# Substitutions in a nanobody directed at an archaeal molybdopterin converting factor

A phenylalanine on a strand near the C-terminus was the landmark of the site studied on the archaeal molybdopterin converting factor. The site also included other hydrophobic strand residues, several basic side chains and a glycine-rich tail. All structures and outcomes described here were computed rather than measured, each effect reflecting how a predicted interface was rated.

Target sequence: MVRVKFFATLRSIAGKREVEIKGVKTVGELLEKLYAEFGEEFKNEIEERRMILVNGKNIDHLNGLDTELSDGDIVSIFPPAGGG

Starting nanobody (VHH) sequence: QLQLVESGGGLVQAGGSMRLSCAASGTDLPKFMGWHRQAPGKQRELVARILEDSTDYDDSVKGRFTISRDNTKNTVYLQMNSLKVEDTAVYYCAAHVFDDDGELGDNEYWGQGTQVTVSS

Here is the predicted structure of the unmutated complex.
């Protein structure tokens, strides 16, 4: 089980600050589940660009969307800079 | 406790350059820092952010603005080049801090802001 924390506009779009997600092995799989749960507005906000941290580390310094996730991991998601 | 103080703002001609500074005190410079701006009559917007050595920029400033950090001076910078009148705003430094559990905290810490005015 992974805890996902939302920041900035994602809190309003998702309607909550945090959610728990089961059954994901990578950040990419996690994003697909989040898109399915929170819909097109959520997907459009971050699909092309975002900042994602796994346990406080930017996934750009890990394996990007292929970064593996384990039970108890905390994933923080920020929408891109600006209004876009 | 963390305090952030911006400096370096002022009046500059369009096409010019300016560097803003944000000095941190009370703690070491946080790893997750950002610059926001608020133009008259508009909502505050994130302009640039840095986490360790990863950066992200609003499309309107990409290629013109550079965020950087100097841990030895406990300071984050915003270098602004090719300034435009639409860059006129109050610029704010902000930080996210990790809590005791190693989670990124929910709240941002903010400076008081520094005015940047770009004249034609």
């Amino acid at each position: 089980m992974v805890r996902v924390k939302f920041f900035a506009t994602l809190r309003s779009i998702a309607g909550k600050r945090e959610v728990e997600i089961k059954g994901v092995k990578t950040v990419g799989e996690l994003l697909e589940k989040l898109y399915a749960e929170f819909g097109e507005e959520f997907k459009n906000e971050i699909e092309e660009r975002r900042m994602i941290l796994v346990n406080g580390k930017n996934i750009d310094h890990l394996n990007g969307l292929d970064t593996e996730l384990s039970d108890g991991d905390i994933v923080s998601i920020f929408p891109p800079a600006g209004g876009g | 406790q963390l305090q952030l103080v911006e400096s370096g703002g002022g009046l500059v001609q369009a096409g010019g350059s300016m560097r803003l500074s944000c000095a941190a005190s009370g703690t070491d410079l946080p790893k997750f820092m950002g610059w926001h701006r608020q133009a008259p009559g508009k909502q505050r917007e994130l302009v640039a952010r840095i986490l360790e050595d990863s950066t992200d920029y609003d499309d309107s400033v990409k290629g013109r603005f550079t965020i950087s950090r100097d841990n030895t001076k406990n300071t984050v910078y915003l270098q602004m080049n090719s300034l435009k009148v639409e860059d006129t705003a109050v610029y704010y430094c902000a930080a996210h801090v990790f809590d005791d559990d190693g989670e990124l905290g929910d709240n941002e810490y903010w400076g008081q802001g520094t005015q940047v005015t770009v004249s034609s």

Numbering runs sequentially along each chain and follows no antibody scheme. In the starting model, that phenylalanine, target Phe78, was covered by binder Phe32 and Leu104. The binder's CDR2 loop lay against target Met51, Leu53 and the tail, while acidic CDR3 residues paired with target Arg3, Lys5 and Arg11. Each round modified the parent sequence, meaning the best design up to that point, and was compared with it.

## 1. E103D

The CDR3 substitution E103D scored level with the parent sequence and was not retained. Glu103 had formed salt bridges with target Arg3 and Lys5 and rested against Ile74. Aspartate, one methylene shorter, kept both bridges but leaned on Lys5 instead, while binder Asp106 lost its own bridge to that lysine. The shorter acid apparently still suited this basic patch.

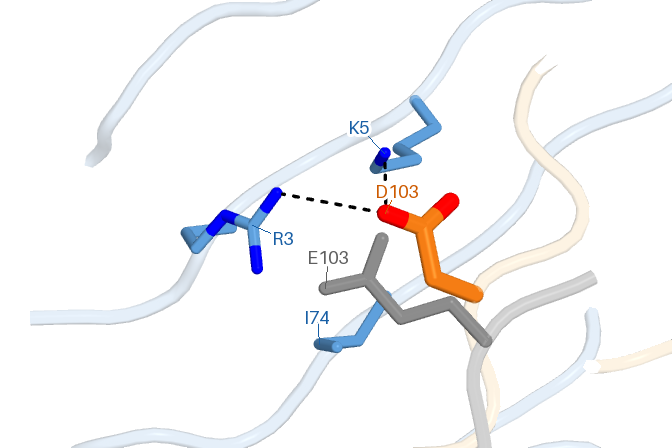
E103D beside target Arg3, Lys5 and Ile74, with the old side chain in gray, the new one in orange and target residues in blue. The close-ups each come from a single predicted structure, whose polar contacts are dashed; the discussion ignores those that don't recur across predictions.

## 2. F32D

F32D, in CDR1, was disfavored by the calculation and discarded. Phe32 had lain against target Met51 and Phe78, whereas the aspartate variant could not be placed reliably. A plausible cause is the cost of stripping water from a carboxylate next to nonpolar side chains that offer no compensating charge.

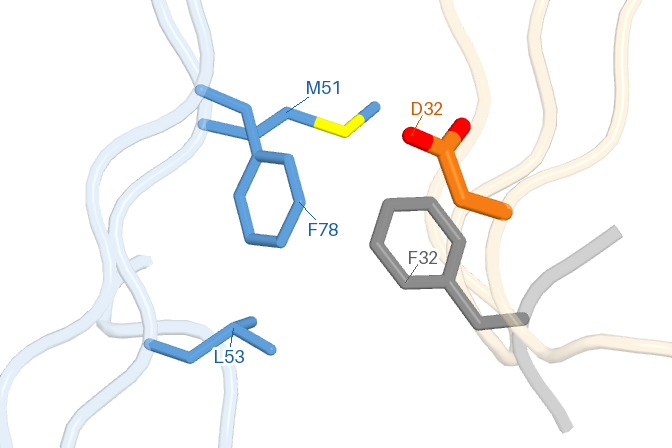
F32D with target Met51, Leu53 and Phe78.

## 3. P30R

With P30R in CDR1, the design scored far above the parent sequence and replaced it. Proline had made no consistent contact, but arginine donated a hydrogen bond to the backbone of target Gly56. Binder Arg49 also shifted its packing from target Met51 to Pro80. The long, polar side chain probably gave CDR1 an anchor that proline could not provide.

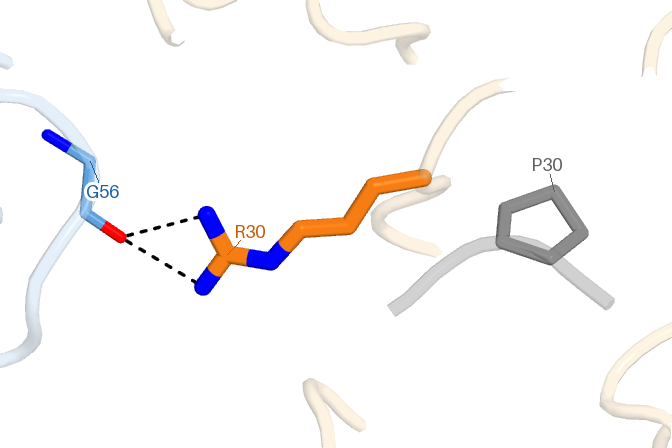
P30R with target Gly56.

## 4. F32L+D101R

The pair F32L+D101R outperformed the parent sequence in silico, and both substitutions were carried forward. Leu32 preserved the contacts with target Met51 and Phe78, so an aromatic ring was not required there. Position 101, in CDR3, had no stable partner before or after, and binder Arg49 moved back from target Pro80 to Met51. These contacts neither explain the gain nor assign it to one substitution.

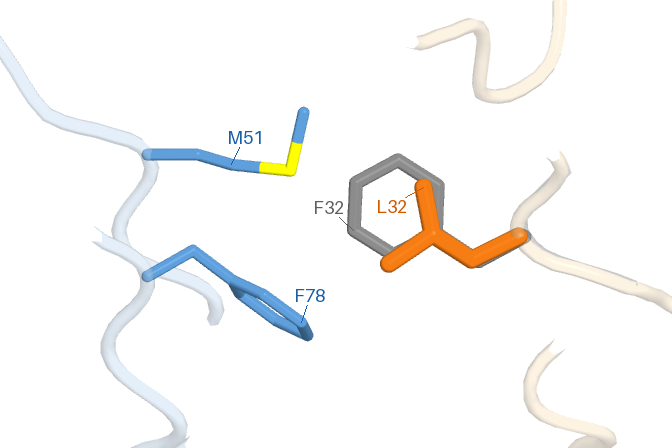
F32L beside target Met51 and Phe78.

## 5. H96Y+N107E

H96Y+N107E, both in CDR3, left predicted binding essentially unchanged, and the parent sequence stood. His96 had touched target Phe7, and the larger tyrosine reached Phe78 as well. Neither residue at position 107 engaged the target consistently. Broader aromatic contact thus brought no net benefit in this combination.

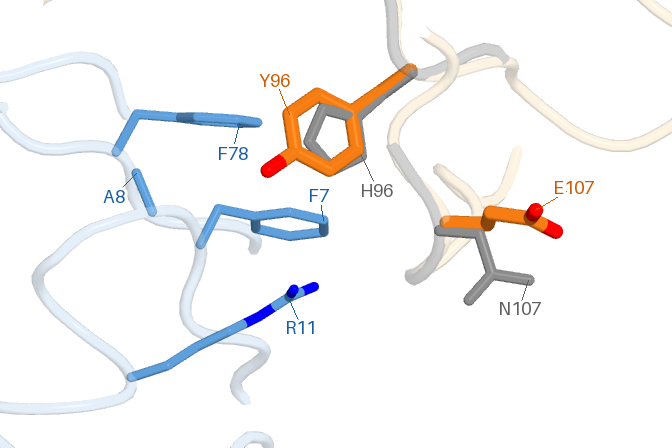
H96Y+N107E with target Phe7, Ala8, Arg11 and Phe78.

## 6. R49W+F98Y

By the model, R49W+F98Y was far less likely to bind, and it was rejected. In CDR2, binder Arg49 had rested on target Met51 and hydrogen-bonded to the Pro79 backbone. In CDR3, Phe98 had contacted target Leu53 and Gly56. The variant yielded no trustworthy arrangement. Both replacements add bulk and may have crowded the interface, but their effects could not be separated.

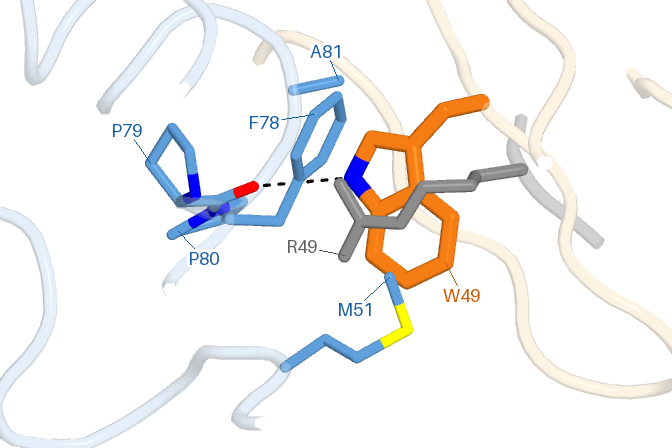
R49W among target Met51, Phe78, Pro79, Pro80 and Ala81.

## 7. R30K+L51I

R30K+L51I scored far below the parent sequence and was dropped. Lys30 failed to keep arginine's hydrogen bond to target Gly56 and found no other lasting contact. In CDR2, Ile51 met target Met51 where leucine had met Leu53, and binder Leu32 lost its contact with Met51. Lysine may lack the reach and bonding geometry of a guanidinium group, although the rearranged packing could also have contributed.

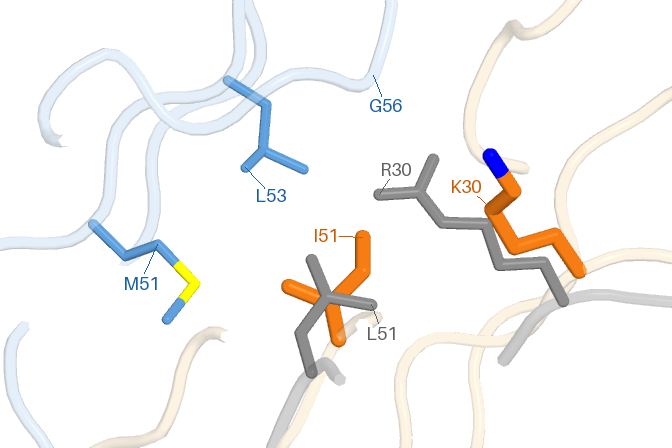
R30K+L51I with target Met51, Leu53 and Gly56.

## 8. D56Y+Y57D

The CDR2 pair D56Y+Y57D was heavily disfavored by the calculation and was not kept. Asp56 had formed a salt bridge with target Arg49 and a hydrogen bond to the Ala81 backbone, whereas Tyr56 simply lay against Pro80. The backbone of Tyr57 had bonded to target Arg49, which Asp57 only grazed. Hydrogen bonds from binder Leu46 and Arg49 to target Gly82 and Pro79, respectively, also disappeared, suggesting that the polar network holding the tail had come apart.

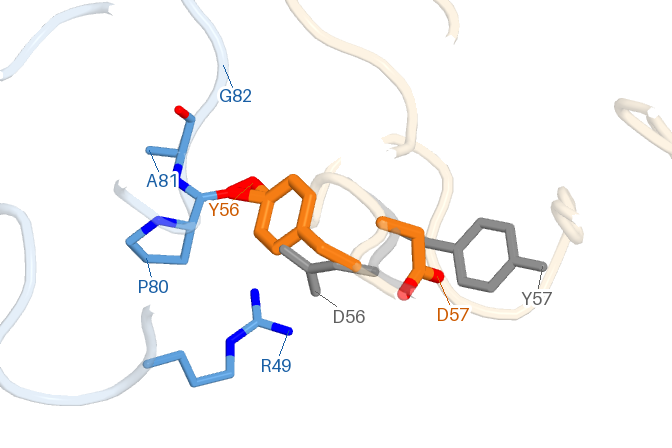
D56Y+Y57D beside target Arg49, Pro80, Ala81 and Gly82.

## 9. H96D+E103D

H96D+E103D was expected to be a weaker binder and was set aside. Asp96 gave up histidine's packing against target Phe7 and scarcely reached Phe78. Asp103 kept the bridge to target Lys5 but not to Arg3, and binder Asp106 lost its links to Lys5 and Arg11. Since E103D alone had been neutral in an earlier background, the likelier cause was the carboxylate introduced beside the target's aromatic rings.

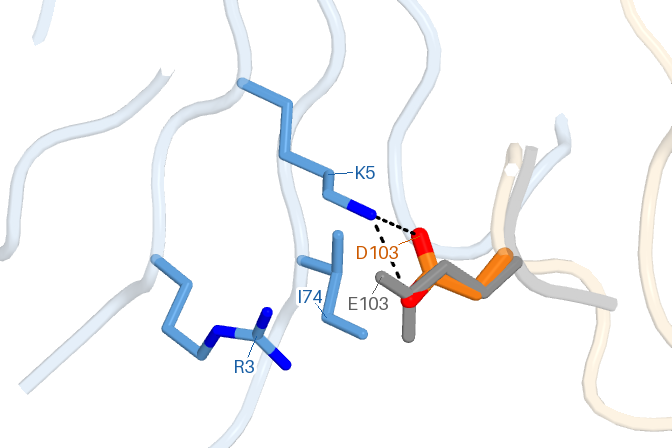
E103D with target Arg3, Lys5 and Ile74.

## 10. R49F+E103Q

The combination R49F+E103Q underperformed in silico, leaving the parent sequence in place. Phe49 contacted target Met51, Phe78 and Pro80 but could not reproduce arginine's hydrogen bond to Pro79. Neutral Gln103 lay against target Asn55 and Ile74, without the bridges to Arg3 and Lys5. Packing shifted elsewhere, and binder Asp106 lost its bridge to target Arg11. New nonpolar contacts apparently did not repay the polar losses.

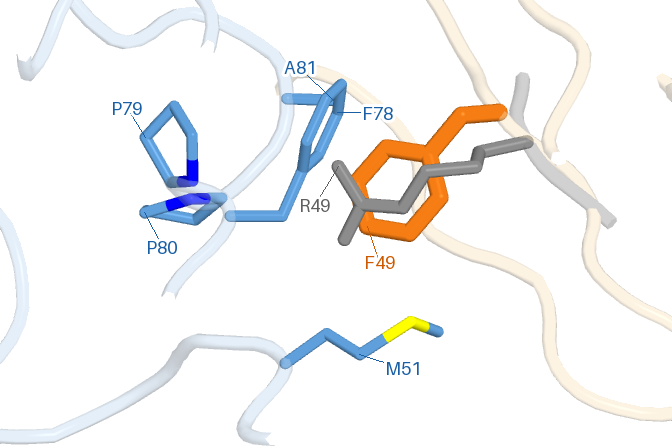
R49F among target Met51, Phe78, Pro79, Pro80 and Ala81.

## 11. L104V

L104V, in CDR3, was favored by the calculation and entered the parent sequence. Valine kept the backbone hydrogen bond to target Lys5 and the packing against Phe7 and Phe78, and added Leu53. Its compact, β-branched side chain may fit these strands more closely. The gain came even though binder Glu103 and Asp106 lost their respective salt bridges to target Arg3 and Arg11.

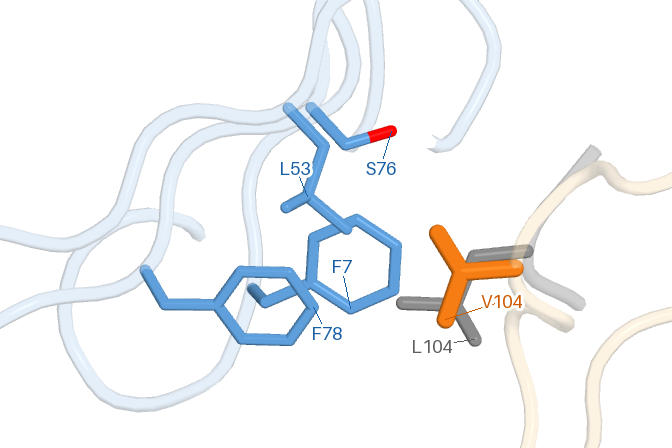
L104V with target Phe7, Leu53, Ser76 and Phe78.

## 12. L51Y

L51Y made the nanobody less likely to bind, by the model, and leucine was retained. Leu51 had touched target Leu53, and tyrosine added Met51 and a hydrogen bond to the Gly56 backbone. Binder Asp53 gained a bond to target His61, while Val104 lost contact with target Leu53. The mostly added contacts do not explain the decline, though the larger ring may have disturbed neighboring packing.

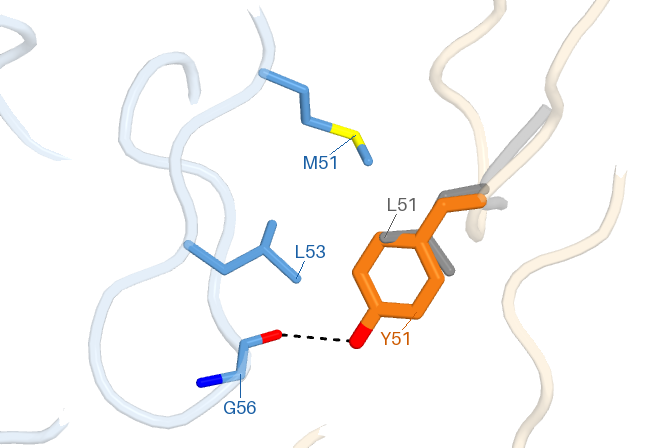
L51Y beside target Met51, Leu53 and Gly56.

## 13. H96Y+F98L

H96Y+F98L was expected to be a stronger binder and became the parent sequence. Tyr96 again extended contact from target Phe7 to Phe78, and Leu98 lay against target Gly56 where phenylalanine had touched Leu53. Binder Gly102 gained a backbone hydrogen bond with Gly56 and Glu103 recovered its bridge to target Arg3, although Asp59 lost its bridge to target Arg49. Because H96Y had brought no gain in round 5, F98L may have helped CDR3 settle, but it was never tested alone.

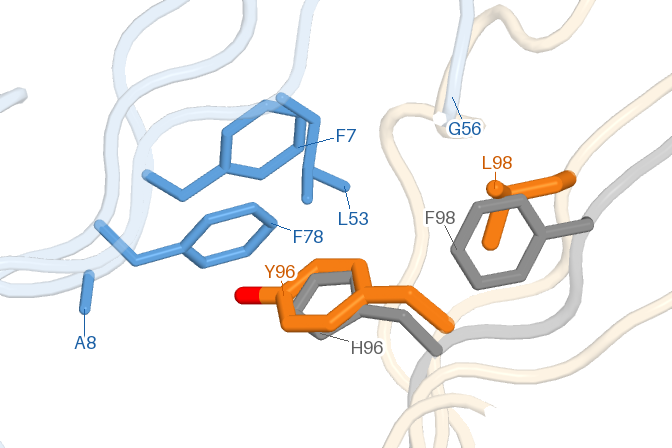
H96Y+F98L with target Phe7, Ala8, Leu53, Gly56 and Phe78.

## 14. D106E

The CDR3 substitution D106E was neither favored nor disfavored, and aspartate stayed. Asp106 had a salt bridge with target Lys5 and a backbone hydrogen bond to Arg11. The longer glutamate bridged to Lys5, Arg11 and Arg17 but also approached target Glu18. That repulsion, together with greater flexibility, may have offset the added attraction.

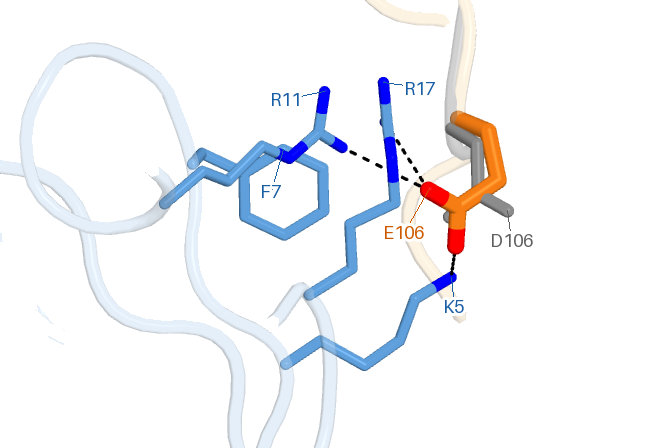
D106E beside target Lys5, Phe7, Arg11 and Arg17.

## 15. R101M+D106R

R101M+D106R underperformed by a wide margin in silico and was discarded. Arg101 had sat near the like charge of target Arg3, and Asp106 had engaged target Lys5 and Arg11. The variant's position on the target was too uncertain to interpret. Reversing the charge at 106, which faced a basic patch, is the more plausible cause, though a contribution from Met101 cannot be excluded.

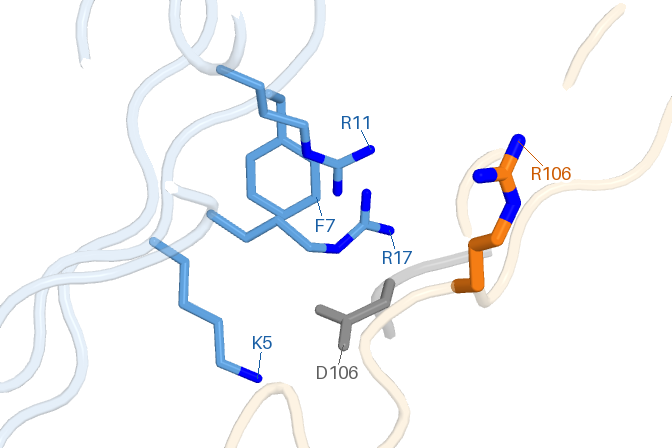
D106R with target Lys5, Phe7, Arg11 and Arg17.

## 16. L32V+R49W

With L32V+R49W, the design scored below the parent sequence and was not adopted. Val32 kept leucine's contacts with target Met51 and Phe78. Trp49 still lay on Met51 but lacked the hydrogen bond to Pro79, while binder Tyr96 gained one to the backbone of target Ala8. This was consistent with a preference for arginine at 49, although every replacement of it had been paired with another substitution.

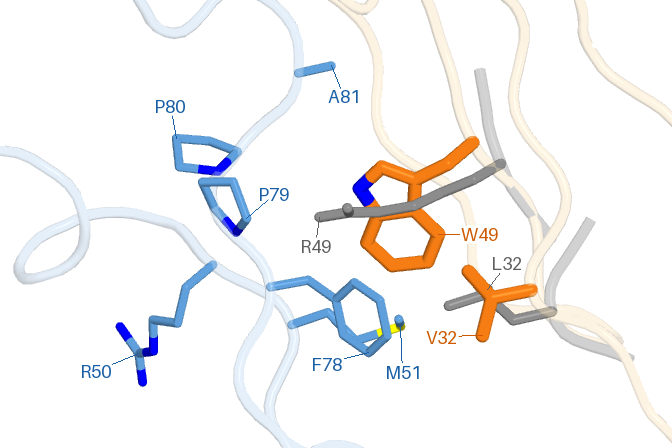
L32V+R49W among target Arg50, Met51, Phe78, Pro79, Pro80 and Ala81.

## 17. L51I+Y96W

By the model, L51I+Y96W was about as likely to bind as the parent sequence, which was kept. Ile51 again exchanged target Leu53 for Met51, and Trp96 added target Arg11 to the Phe7 and Phe78 contacts. Binder Ser54 gained a hydrogen bond to target His61, while Val104 lost contact with Ser76. The tolerance of isoleucine here points toward R30K as the main liability in round 7, though the backgrounds differed.

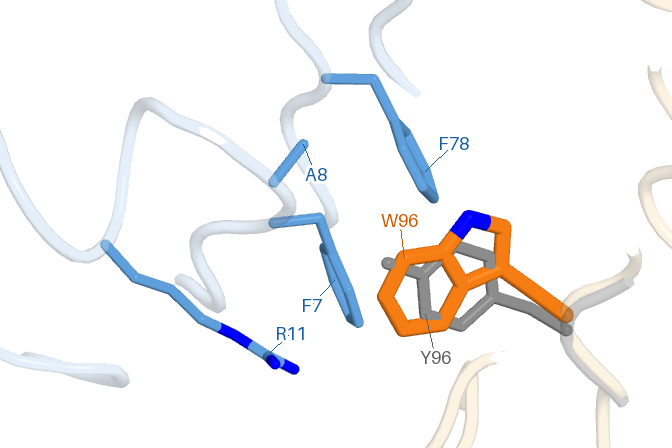
Y96W with target Phe7, Ala8, Arg11 and Phe78.

## 18. Y57Q

Y57Q, in CDR2, performed on a par with the parent sequence in silico and was not carried forward. Glutamine preserved the hydrogen bond to target Arg49, and elsewhere binder Val104 lost contact with target Ser76. Because position 57 bonded through its backbone, the tyrosine ring was probably dispensable.

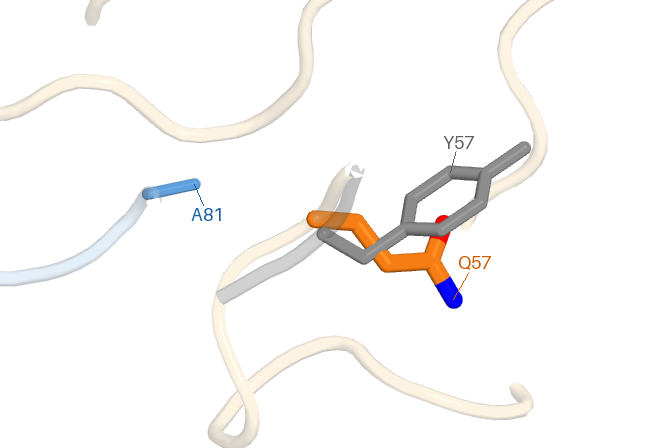
Y57Q with target Ala81.

## The resulting design and the preferences of the site

The best design came from round 13. It carried P30R+F32L+H96Y+F98L+D101R+L104V, scored far above the starting nanobody and had a confidently predicted interface.

Final sequence: QLQLVESGGGLVQAGGSMRLSCAASGTDLRKLMGWHRQAPGKQRELVARILEDSTDYDDSVKGRFTISRDNTKNTVYLQMNSLKVEDTAVYYCAAYVLDDRGEVGDNEYWGQGTQVTVSS

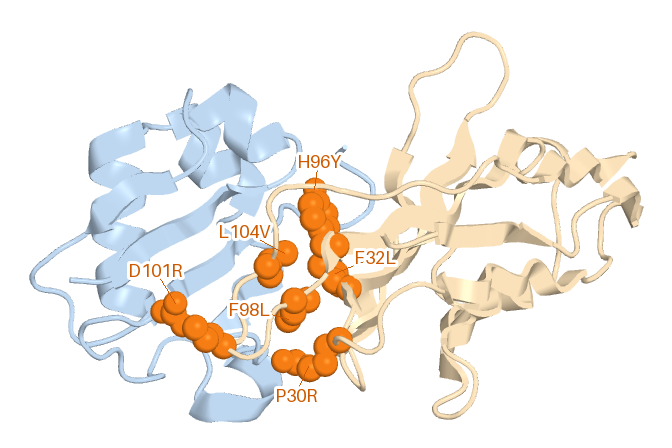
The whole final complex, with the target in pale blue, the binder in pale orange and side chains that differ from the start as orange spheres.

The predictions favored a hydrophobic center of moderately sized side chains over target Phe7, Met51, Leu53 and Phe78. In the binder this meant leucine at 32, leucine or perhaps isoleucine at 51, valine at 104 and an aromatic ring at 96, with Leu98 alongside at target Gly56.

Around that center, they favored polar anchors, often to the target's backbone. Binder Arg30 bonded to Gly56, binder Arg49 to Pro79, and the backbone of framework Leu46 to Gly82. Acidic binder residues suited the basic edges, with Asp56 facing target Arg49, and either aspartate or glutamate at 103 and 106 facing target Arg3, Lys5 and Arg11.

The calculations argued against aspartate at binder position 32 and tyrosine at 51. On the weaker evidence of paired substitutions, they also argued against aspartate at 96, lysine at 30, aromatic residues at 49 and removal of the negative charge at 56, 103 or 106. Extra contacts alone were an unreliable guide, and the predictions favored designs that adjusted the hydrophobic fit while keeping these backbone anchors.